Q: The target is TagF, a type VI secretion system-associated protein from Betaproteobacteria: MLPGESAPGWYGKLPALGDFASRRLPQGFVAAWDGWLQRGLAYSQEHLGAAWLDSFLTAPVWRFVLGERTLDTGAWAGIVLPSVDRVGRYFPLTLCAPLPAFSPTAATLGALTRWTAALEDVARAGLDPLATVDSFDASLAGCPAPLLPATPPSALGDALLRGDAFVRLSGGDGAGLPVVAGDAASHLGAALFAPYTLWWCSGDAGAADGFACHGMPSAAVFARMLQYAPGQA

The starting nanobody, numbered sequentially along its chain, is: QVQLVESGGGLVQAGGSLRLSCAASGSTFFDFPPGWYRQAPGKQRELVATIEIDGSAEYADSVKGRFTISRDNAKNTVYLQMNSLKPEDTAVYYCRHFVLVDGRFRKYWGQGTQVTVSS

Backbone model:
């Protein structure tokens, strides 16, 4: 979907469907995301054996933010949860939207936390046996991702990341050193987060039931995500 | 509200056979993947067998080749055929179904049926 249009897309299975479907997601993102899901599912099936299905079906709704250098498709946020198709084949359902350049602050993560809670409500309604694909998709399109403030370019931020020995500061029109420093802080936050992903469970307002990874979670971490039991941290 | 009722347990000599039944009743047809568990005294409940909607089955290694899970969708009933029983198979056997309710996969258990295998 286009950056100026924040309507979320989705990928995976719904009880109303006989097979996989995707809406409003670029093919490149779906391919990369599916590749990660398939590797995690295959590893977890191999390592959990007969316990796999109970683990998958009872897995929590995971909320996520992907930094822009993790799937090589830009930054993303959304949710992923257990689902099933009409013929009983299990596969996760993903609801998500692209993000602009992202700096993780209390304000931006607060907005994403509220939005992913709303996505969870949409997803759970879509899993209702009486739901249609069209009613689910319409509900999702009515739940746009929050508009996040742009991370401004910062020559100071770039110089600090390079480790430059000397950096000449110049404020723009009316900008003083506090603005220049604040822009650099936001820039560094976005740059440092870019290779990371952040994950947390639904319903854990303020709880420390989450983690960050460099890159996408490994297949072993994915298996642990399936067995995660909220409230036992 | 889903209710699960197991039957077919009892006392049997080693090498014998039993067939357990689990009848599901309630307001739903959604049957994600029914299974049998067992719990011996002092041990944790363990998975014995599951069966998918398409009829494919998975078994714990300890029962492979001796136990067979099957389902009759018309009767909302799941069966466990247990052959070549060993004293180690002595346990309370529980039926377990998942039902998709309010966008969540919820687990339902039966009351259990005792299987005792004498040596």
């Amino acid at each position: 979907m286009l950056p100026g249009e924040s309507a979320p897309g989705w990928y995976g299975k719904l009880p109303a469907l006989g097979d996989f479907a995707s809406r409003r997601l670029p093919q490149g993102f779906v391919a990369a995301w599916d590749g990660w899901l398939q590797r995690g599912l295959a590893y977890s099936q191999e390592h959990l054996g007969a316990a796999w299905l109970d683990s998958f079906l009872t897995a929590p709704v995971w909320r996520f933010v992907l930094g822009e250098r993790t799937l090589d498709t830009g930054a993303w946020a959304g949710i992923v949860l257990p689902s099933v198709d009409r013929v009983g084949r299990y596969f996760p359902l993903t609801l998500c939207a692209p993000l602009p350049a992202f700096s993780p602050t209390a304000a931006t993560l607060g907005a994403l936390t509220r939005w992913t809670a709303a996505l969870e409500d949409v997803a759970r309604a879509g899993l209702d046996p009486l739901a249609t694909v069209d009613s689910f998709d319409a509900s999702l399109a009515g739940c746009p991702a929050p508009l996040l403030p742009a991370t401004p370019p910062s020559a100071l931020g770039d110089a600090l990341l390079r480790g430059d020995a000397f950096v000449r500061l110049s404020g723009g029109d009316g900008a003083g050193l506090p603005v220049v420093a604040g822009d650099a802080a936001s820039h560094l936050g976005a740059a440092l987060f870019a290779p990371y992903t952040l994950w947390w469970c639904s319903g854990d307002a303020g709880a420390a039931d989450g983690f960050a990874c460099h890159g996408m979670p490994s297949a072993a971490v994915f298996a642990r995500m399936l067995q995660y039991a909220p409230g036992q941290a | 509200q889903v209710q699960l009722v197991e039957s077919g347990g009892g006392l049997v000599q080693a090498g014998g056979s039993l067939r357990l039944s689990c009848a599901a009743s309630g307001s739903t047809f959604f049957d994600f993947p029914p299974g049998w568990y067992r719990q011996a005294p002092g041990k944790q409940r363990e998975l014995v067998a599951t069966i998918e909607i398409d009829g494919s089955a998975e078994y714990a290694d300890s029962v492979k080749g001796r136990f067979t899970i099957s389902r009759d969708n018309a009767k909302n009933t799941v069966y466990l055929q247990m052959n070549s029983l060993k004293p180690e198979d002595t346990a309370v056997y529980y039926c377990r179904h998942f039902v998709l309710v309010d966008g969540r996969f919820r687990k339902y258990w039966g009351q259990g049926t005792q299987v005792t295998v004498s040596s």

All structures and outcomes here are predicted, not measured.

Is changing the binder's phenylalanine 32 to tyrosine, leucine 100 to phenylalanine and phenylalanine 105 to valine harmful or helpful?

A: Very harmful, the predictions say. In the template, meaning the best design so far, Phe32 rests on target Val84 and Tyr90, Leu100 on target Leu127, and Phe105 on target Leu57, Pro82, Ser83 and Val84. The candidate has no reliable bound structure, and no single replacement can be blamed.

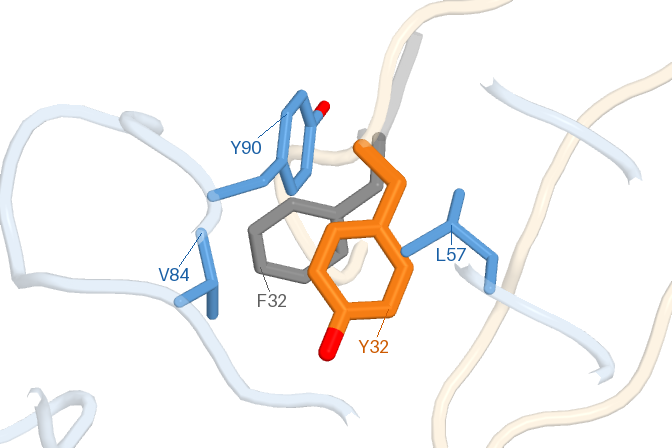
Phenylalanine 32 to tyrosine is laid onto the template's pose, old side chain gray and new orange, with target Leu57, Val84 and Tyr90 in blue. Here and below, any dashes link polar atoms that lie close in one sampled model; the text goes by what most predictions agree on, which may be fewer bonds.

Q: How's binding affected by proline 33 to glutamine, isoleucine 53 to phenylalanine and leucine 100 to tyrosine?

A: Very negatively, as modelled. The template's Pro33 lies against target Leu53, Leu57 and Tyr90, while its Ile53 grazes target Val87 and Gly88. The candidate cannot be placed with confidence, so the cause stays open.

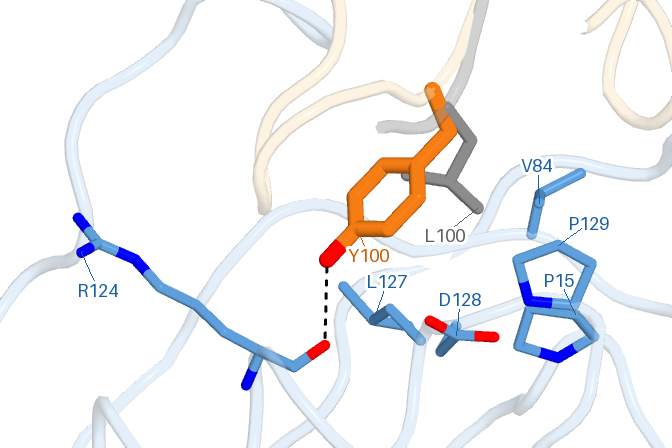
Leucine 100 to tyrosine is shown with target Pro15, Arg124 and Leu127.

Q: Phenylalanine 98 to glutamate with phenylalanine 105 to tryptophan would impair recognition. True?

A: True, predicted recognition is badly impaired. Binder Phe98 covers target Asp54, Leu57 and Thr58. Glutamate might repel Asp54 and tryptophan might crowd its own site, but there is no dependable pose to check.

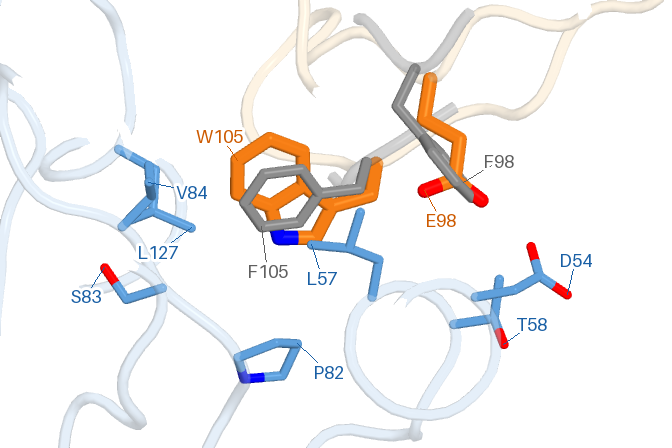
Phenylalanine 105 to tryptophan and phenylalanine 98 to glutamate appear with target Asp54, Leu57 and Val84.

Q: What consequence do phenylalanine 30 to leucine, aspartate 102 to lysine and phenylalanine 105 to leucine have?

A: Predicted binding becomes much weaker. The template's Phe30 touches target Pro129, and its Asp102 brushes target Arg124. No convincing complex emerges. Lysine near arginine may be unfavorable, and leucine may underfill the space of the Phe105 ring.

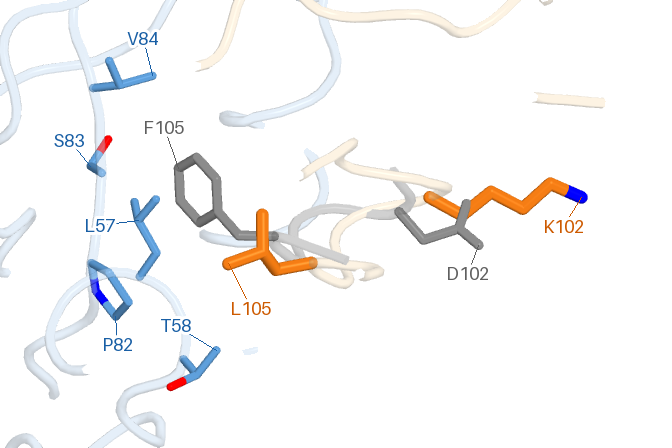
Phenylalanine 105 to leucine and aspartate 102 to lysine are laid onto the template's pose, with target Leu57, Pro82 and Val84.

Q: After glutamate 52 to lysine, isoleucine 53 to tyrosine and phenylalanine 105 to alanine, does binding go down?

A: Yes, predicted binding drops sharply. Binder Glu52 and Ile53 only skim the target, so losing the well-packed Phe105 ring is the likeliest cause, though the candidate's placement is uncertain.

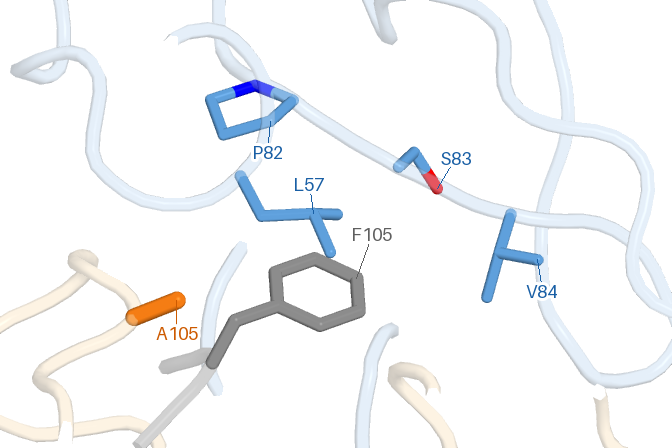
Phenylalanine 105 to alanine is shown with target Leu57, Pro82, Ser83 and Val84.

Q: Are phenylalanine 30 to leucine, arginine 104 to aspartate and lysine 107 to histidine harmful or helpful?

A: Very harmful, by prediction. Binder Arg104 sits against the like charge of target Arg124, so aspartate looks attractive, and binder Lys107 hardly reaches target Asp54 and Thr58. Yet no trustworthy pose results, and the old contacts don't explain why.

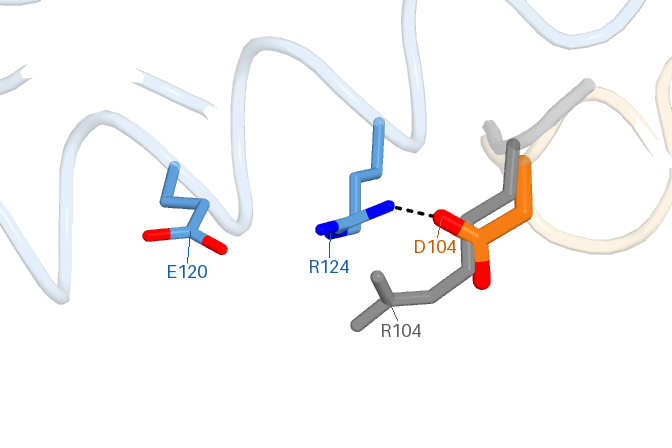
Arginine 104 to aspartate appears with target Glu120 and Arg124.

Q: How's binding affected by glutamate 52 to tyrosine and arginine 104 to isoleucine?

A: Negatively, as computed. The new Tyr52 meets target Leu53, and Ile104 leans on target Arg124 without the repulsion. These contacts leave the decline unexplained.

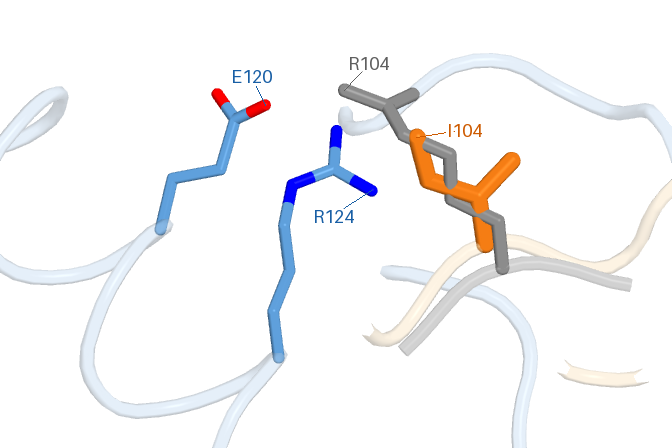
Arginine 104 to isoleucine appears with target Glu120 and Arg124.

Q: Isoleucine 53 to tryptophan, arginine 96 to proline and phenylalanine 98 to methionine would impair recognition. True?

A: True, modelled recognition suffers. Binder Arg96's salt bridge to target Asp54 disappears, and Met98 keeps only target Leu57 from the ring's former partners. Trp53 scarcely reaches target Gly88, so it probably compensates little.

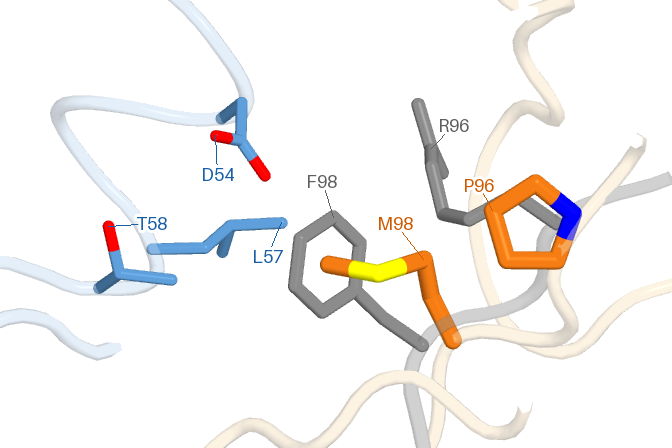
Phenylalanine 98 to methionine and arginine 96 to proline are shown with target Asp54, Leu57 and Thr58.

Q: What consequence do arginine 96 to aspartate, phenylalanine 98 to tyrosine and aspartate 102 to glutamate have?

A: Essentially none; predicted binding is about level, and the starting design remains the template. Target Asp54 loses its salt bridge to binder Arg96 and its hydrogen bond to binder Tyr37. However, Tyr98 preserves the ring's packing and hydrogen-bonds to Asp54, which, with new contacts at target Ala50 and Gly88, may offset the losses.

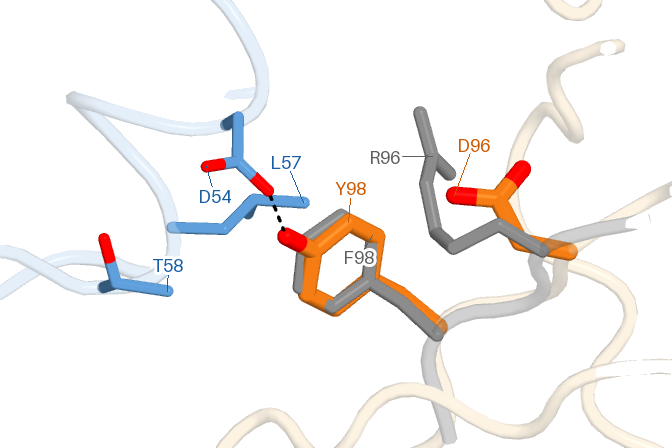
Phenylalanine 98 to tyrosine and arginine 96 to aspartate are shown with target Asp54, Leu57 and Thr58.

Q: After isoleucine 53 to arginine and arginine 104 to tyrosine, does binding go down?

A: No, predicted binding goes up, and this candidate becomes the template. Arg53 hydrogen-bonds to the backbone of target Val87. Tyr104 still lies against target Arg124 but trades charge repulsion for a hydrogen bond. Either replacement could account for the gain.

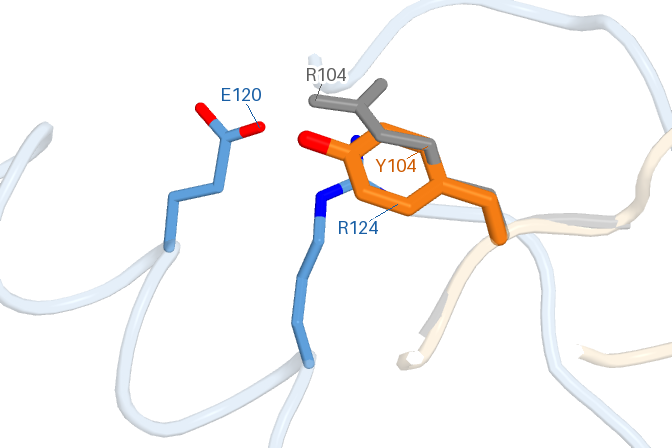
Arginine 104 to tyrosine appears with target Glu120 and Arg124.

Q: Are threonine 28 to glycine, phenylalanine 98 to tyrosine and aspartate 102 to glycine harmful or helpful?

A: Harmful, the predictions suggest. Tyr98 again bonds to target Asp54, but binder Tyr37 stops doing so, and packing on target Thr58 and Ala50 is lost. Since Tyr98 also occurs in a neutral candidate, the glycines may contribute by loosening their loops.

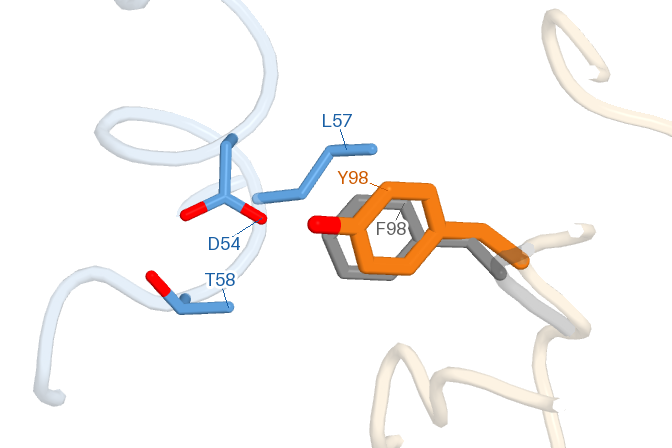
Phenylalanine 98 to tyrosine is shown with target Asp54, Leu57 and Thr58.

Q: How's binding affected by phenylalanine 30 to methionine, phenylalanine 32 to leucine and proline 33 to glutamine?

A: Positively, as modelled, and all three join the template. Binder Phe30 has no stable contact by now, whereas Met30 reaches target Val84 and Arg86. Leu32 adds target Val84 to Tyr90, and Gln33 keeps only target Leu53. Slimmer side chains may let this loop settle differently: binder Thr28, Glu52 and Leu100 gain target Leu130, Tyr90 and Pro15 respectively, although some framework contacts vanish.

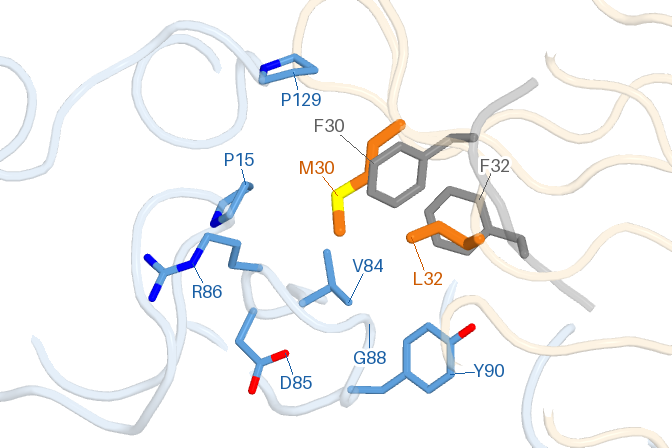
Phenylalanine 30 to methionine and phenylalanine 32 to leucine appear with target Val84, Arg86 and Tyr90.

Q: Leucine 32 to tryptophan, tyrosine 104 to tryptophan and lysine 107 to asparagine would impair recognition. True?

A: True, predicted recognition is severely impaired. The template's Lys107 now forms a salt bridge with target Asp54, which asparagine cannot make, and tryptophan may be too large for Leu32's place by target Val84 and Tyr90. Without a credible pose, both explanations are tentative.

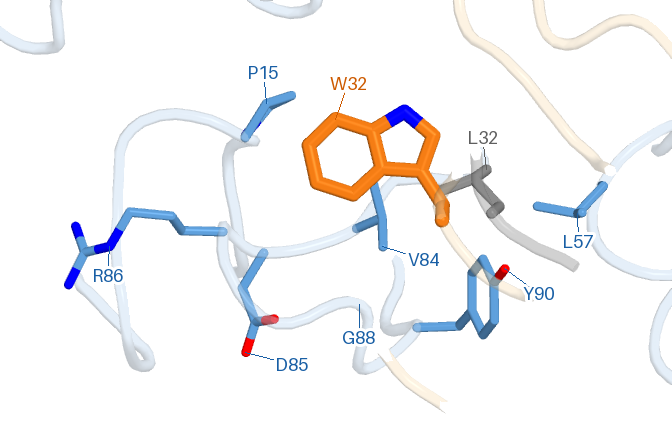
Leucine 32 to tryptophan is shown with target Val84, Gly88 and Tyr90.

Q: What consequence do threonine 28 to phenylalanine, leucine 32 to isoleucine and phenylalanine 105 to histidine have?

A: Computed binding becomes far weaker. Phe28 adds target Pro129, and Ile32 keeps leucine's partners. His105 hydrogen-bonds to the backbone of target Pro82 but loses target Val84, suggesting that a polar ring suits this greasy patch poorly.

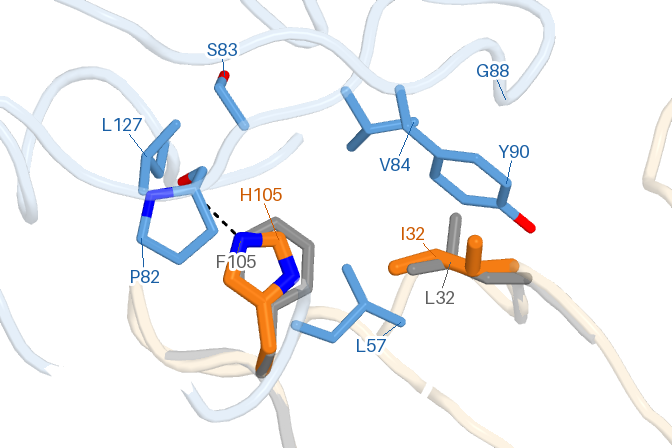
Phenylalanine 105 to histidine and leucine 32 to isoleucine appear with target Leu57, Pro82, Val84 and Tyr90.

Q: After proline 34 to methionine, arginine 53 to leucine and valine 101 to isoleucine, does binding go down?

A: No, it is predicted to rise, and the template takes all three. Binder Leu53 sits on target Val87 and Gly88, just as the arginine does, and neither Met34 nor Ile101 makes lasting contact. Binder Phe98 gains the target's Leu53, while Met30 leaves target Val84. The contacts offer no clear reason; loop shape may matter.

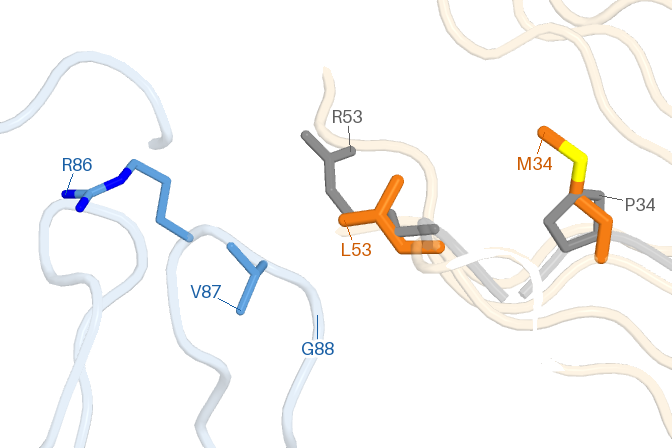
Arginine 53 to leucine and proline 34 to methionine are shown with target Arg86, Val87 and Gly88.

Q: Are leucine 32 to phenylalanine and glycine 103 to valine harmful or helpful?

A: Very harmful, as computed. Val103 touches target Arg124 and Asp128 but lacks glycine's backbone hydrogen bond to Arg124, perhaps because valine cannot adopt the same turn. Phe32 adds target Gly88, while binder Leu100 loses target Pro15.

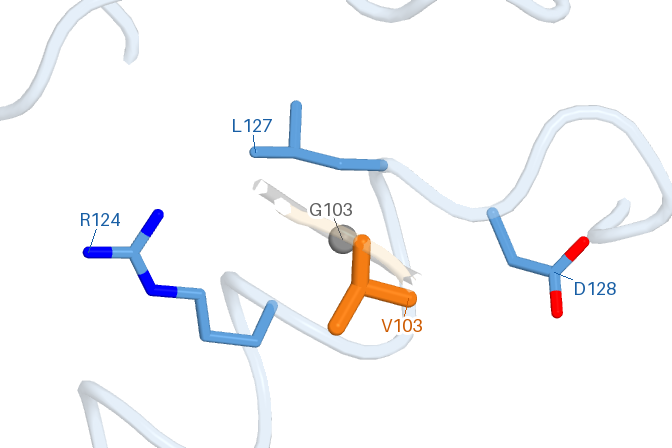
Glycine 103 to valine appears with target Arg124, Leu127 and Asp128.

Q: How's binding affected by threonine 28 to lysine, leucine 100 to tyrosine and tyrosine 104 to aspartate?

A: Very negatively, by prediction. Lys28 stays on target Leu130. Tyr100 exchanges target Pro15 for Pro129 and bonds to the backbone of target Arg124, while Asp104 swaps packing on that arginine for a salt bridge. The new polar bonds may not repay the lost packing and the cost of shedding water.

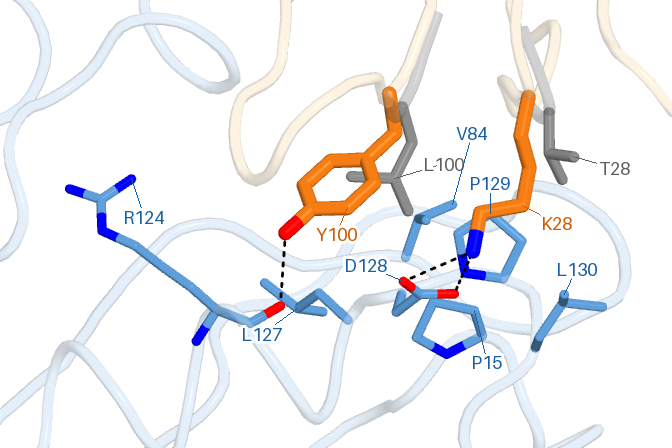
Leucine 100 to tyrosine and threonine 28 to lysine are shown with target Pro15, Arg124, Leu127 and Leu130.

Q: Which design is best overall?

A: The one carrying Met30, Leu32, Gln33, Met34, Leu53, Ile101 and Tyr104. It is predicted to bind far better than the start, with a confidently modelled interface: QVQLVESGGGLVQAGGSLRLSCAASGSTFMDLQMGWYRQAPGKQRELVATIELDGSAEYADSVKGRFTISRDNAKNTVYLQMNSLKPEDTAVYYCRHFVLIDGYFRKYWGQGTQVTVSS

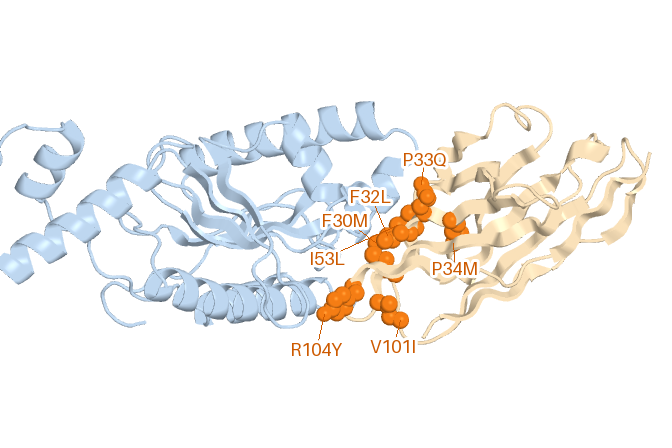
The final complex has the target in pale blue and the binder in pale orange, with side chains that differ from the start as orange spheres.

Q: What does this target want from a binder?

A: The predictions favor a hydrophobic core, with binder Phe105 on target Leu57 and Pro82 through Val84, an aromatic ring at 98 over target Asp54 and Leu57, and Leu100 on target Pro15 and Leu127. Near target Arg124, they favor Gly103 for its backbone bond and tyrosine at 104. Methionine at 30 and leucines at 32 and 53 suit the target's stretch from Val84 to Gly88. Binder Lys107 and Glu52 supply polar partners for target Asp54 and Tyr90.

They disfavor every candidate that replaces Phe105, enlarges Leu100 to an aromatic, or carries Val103 or Asp104, although each of those replacements comes with others and none is judged alone.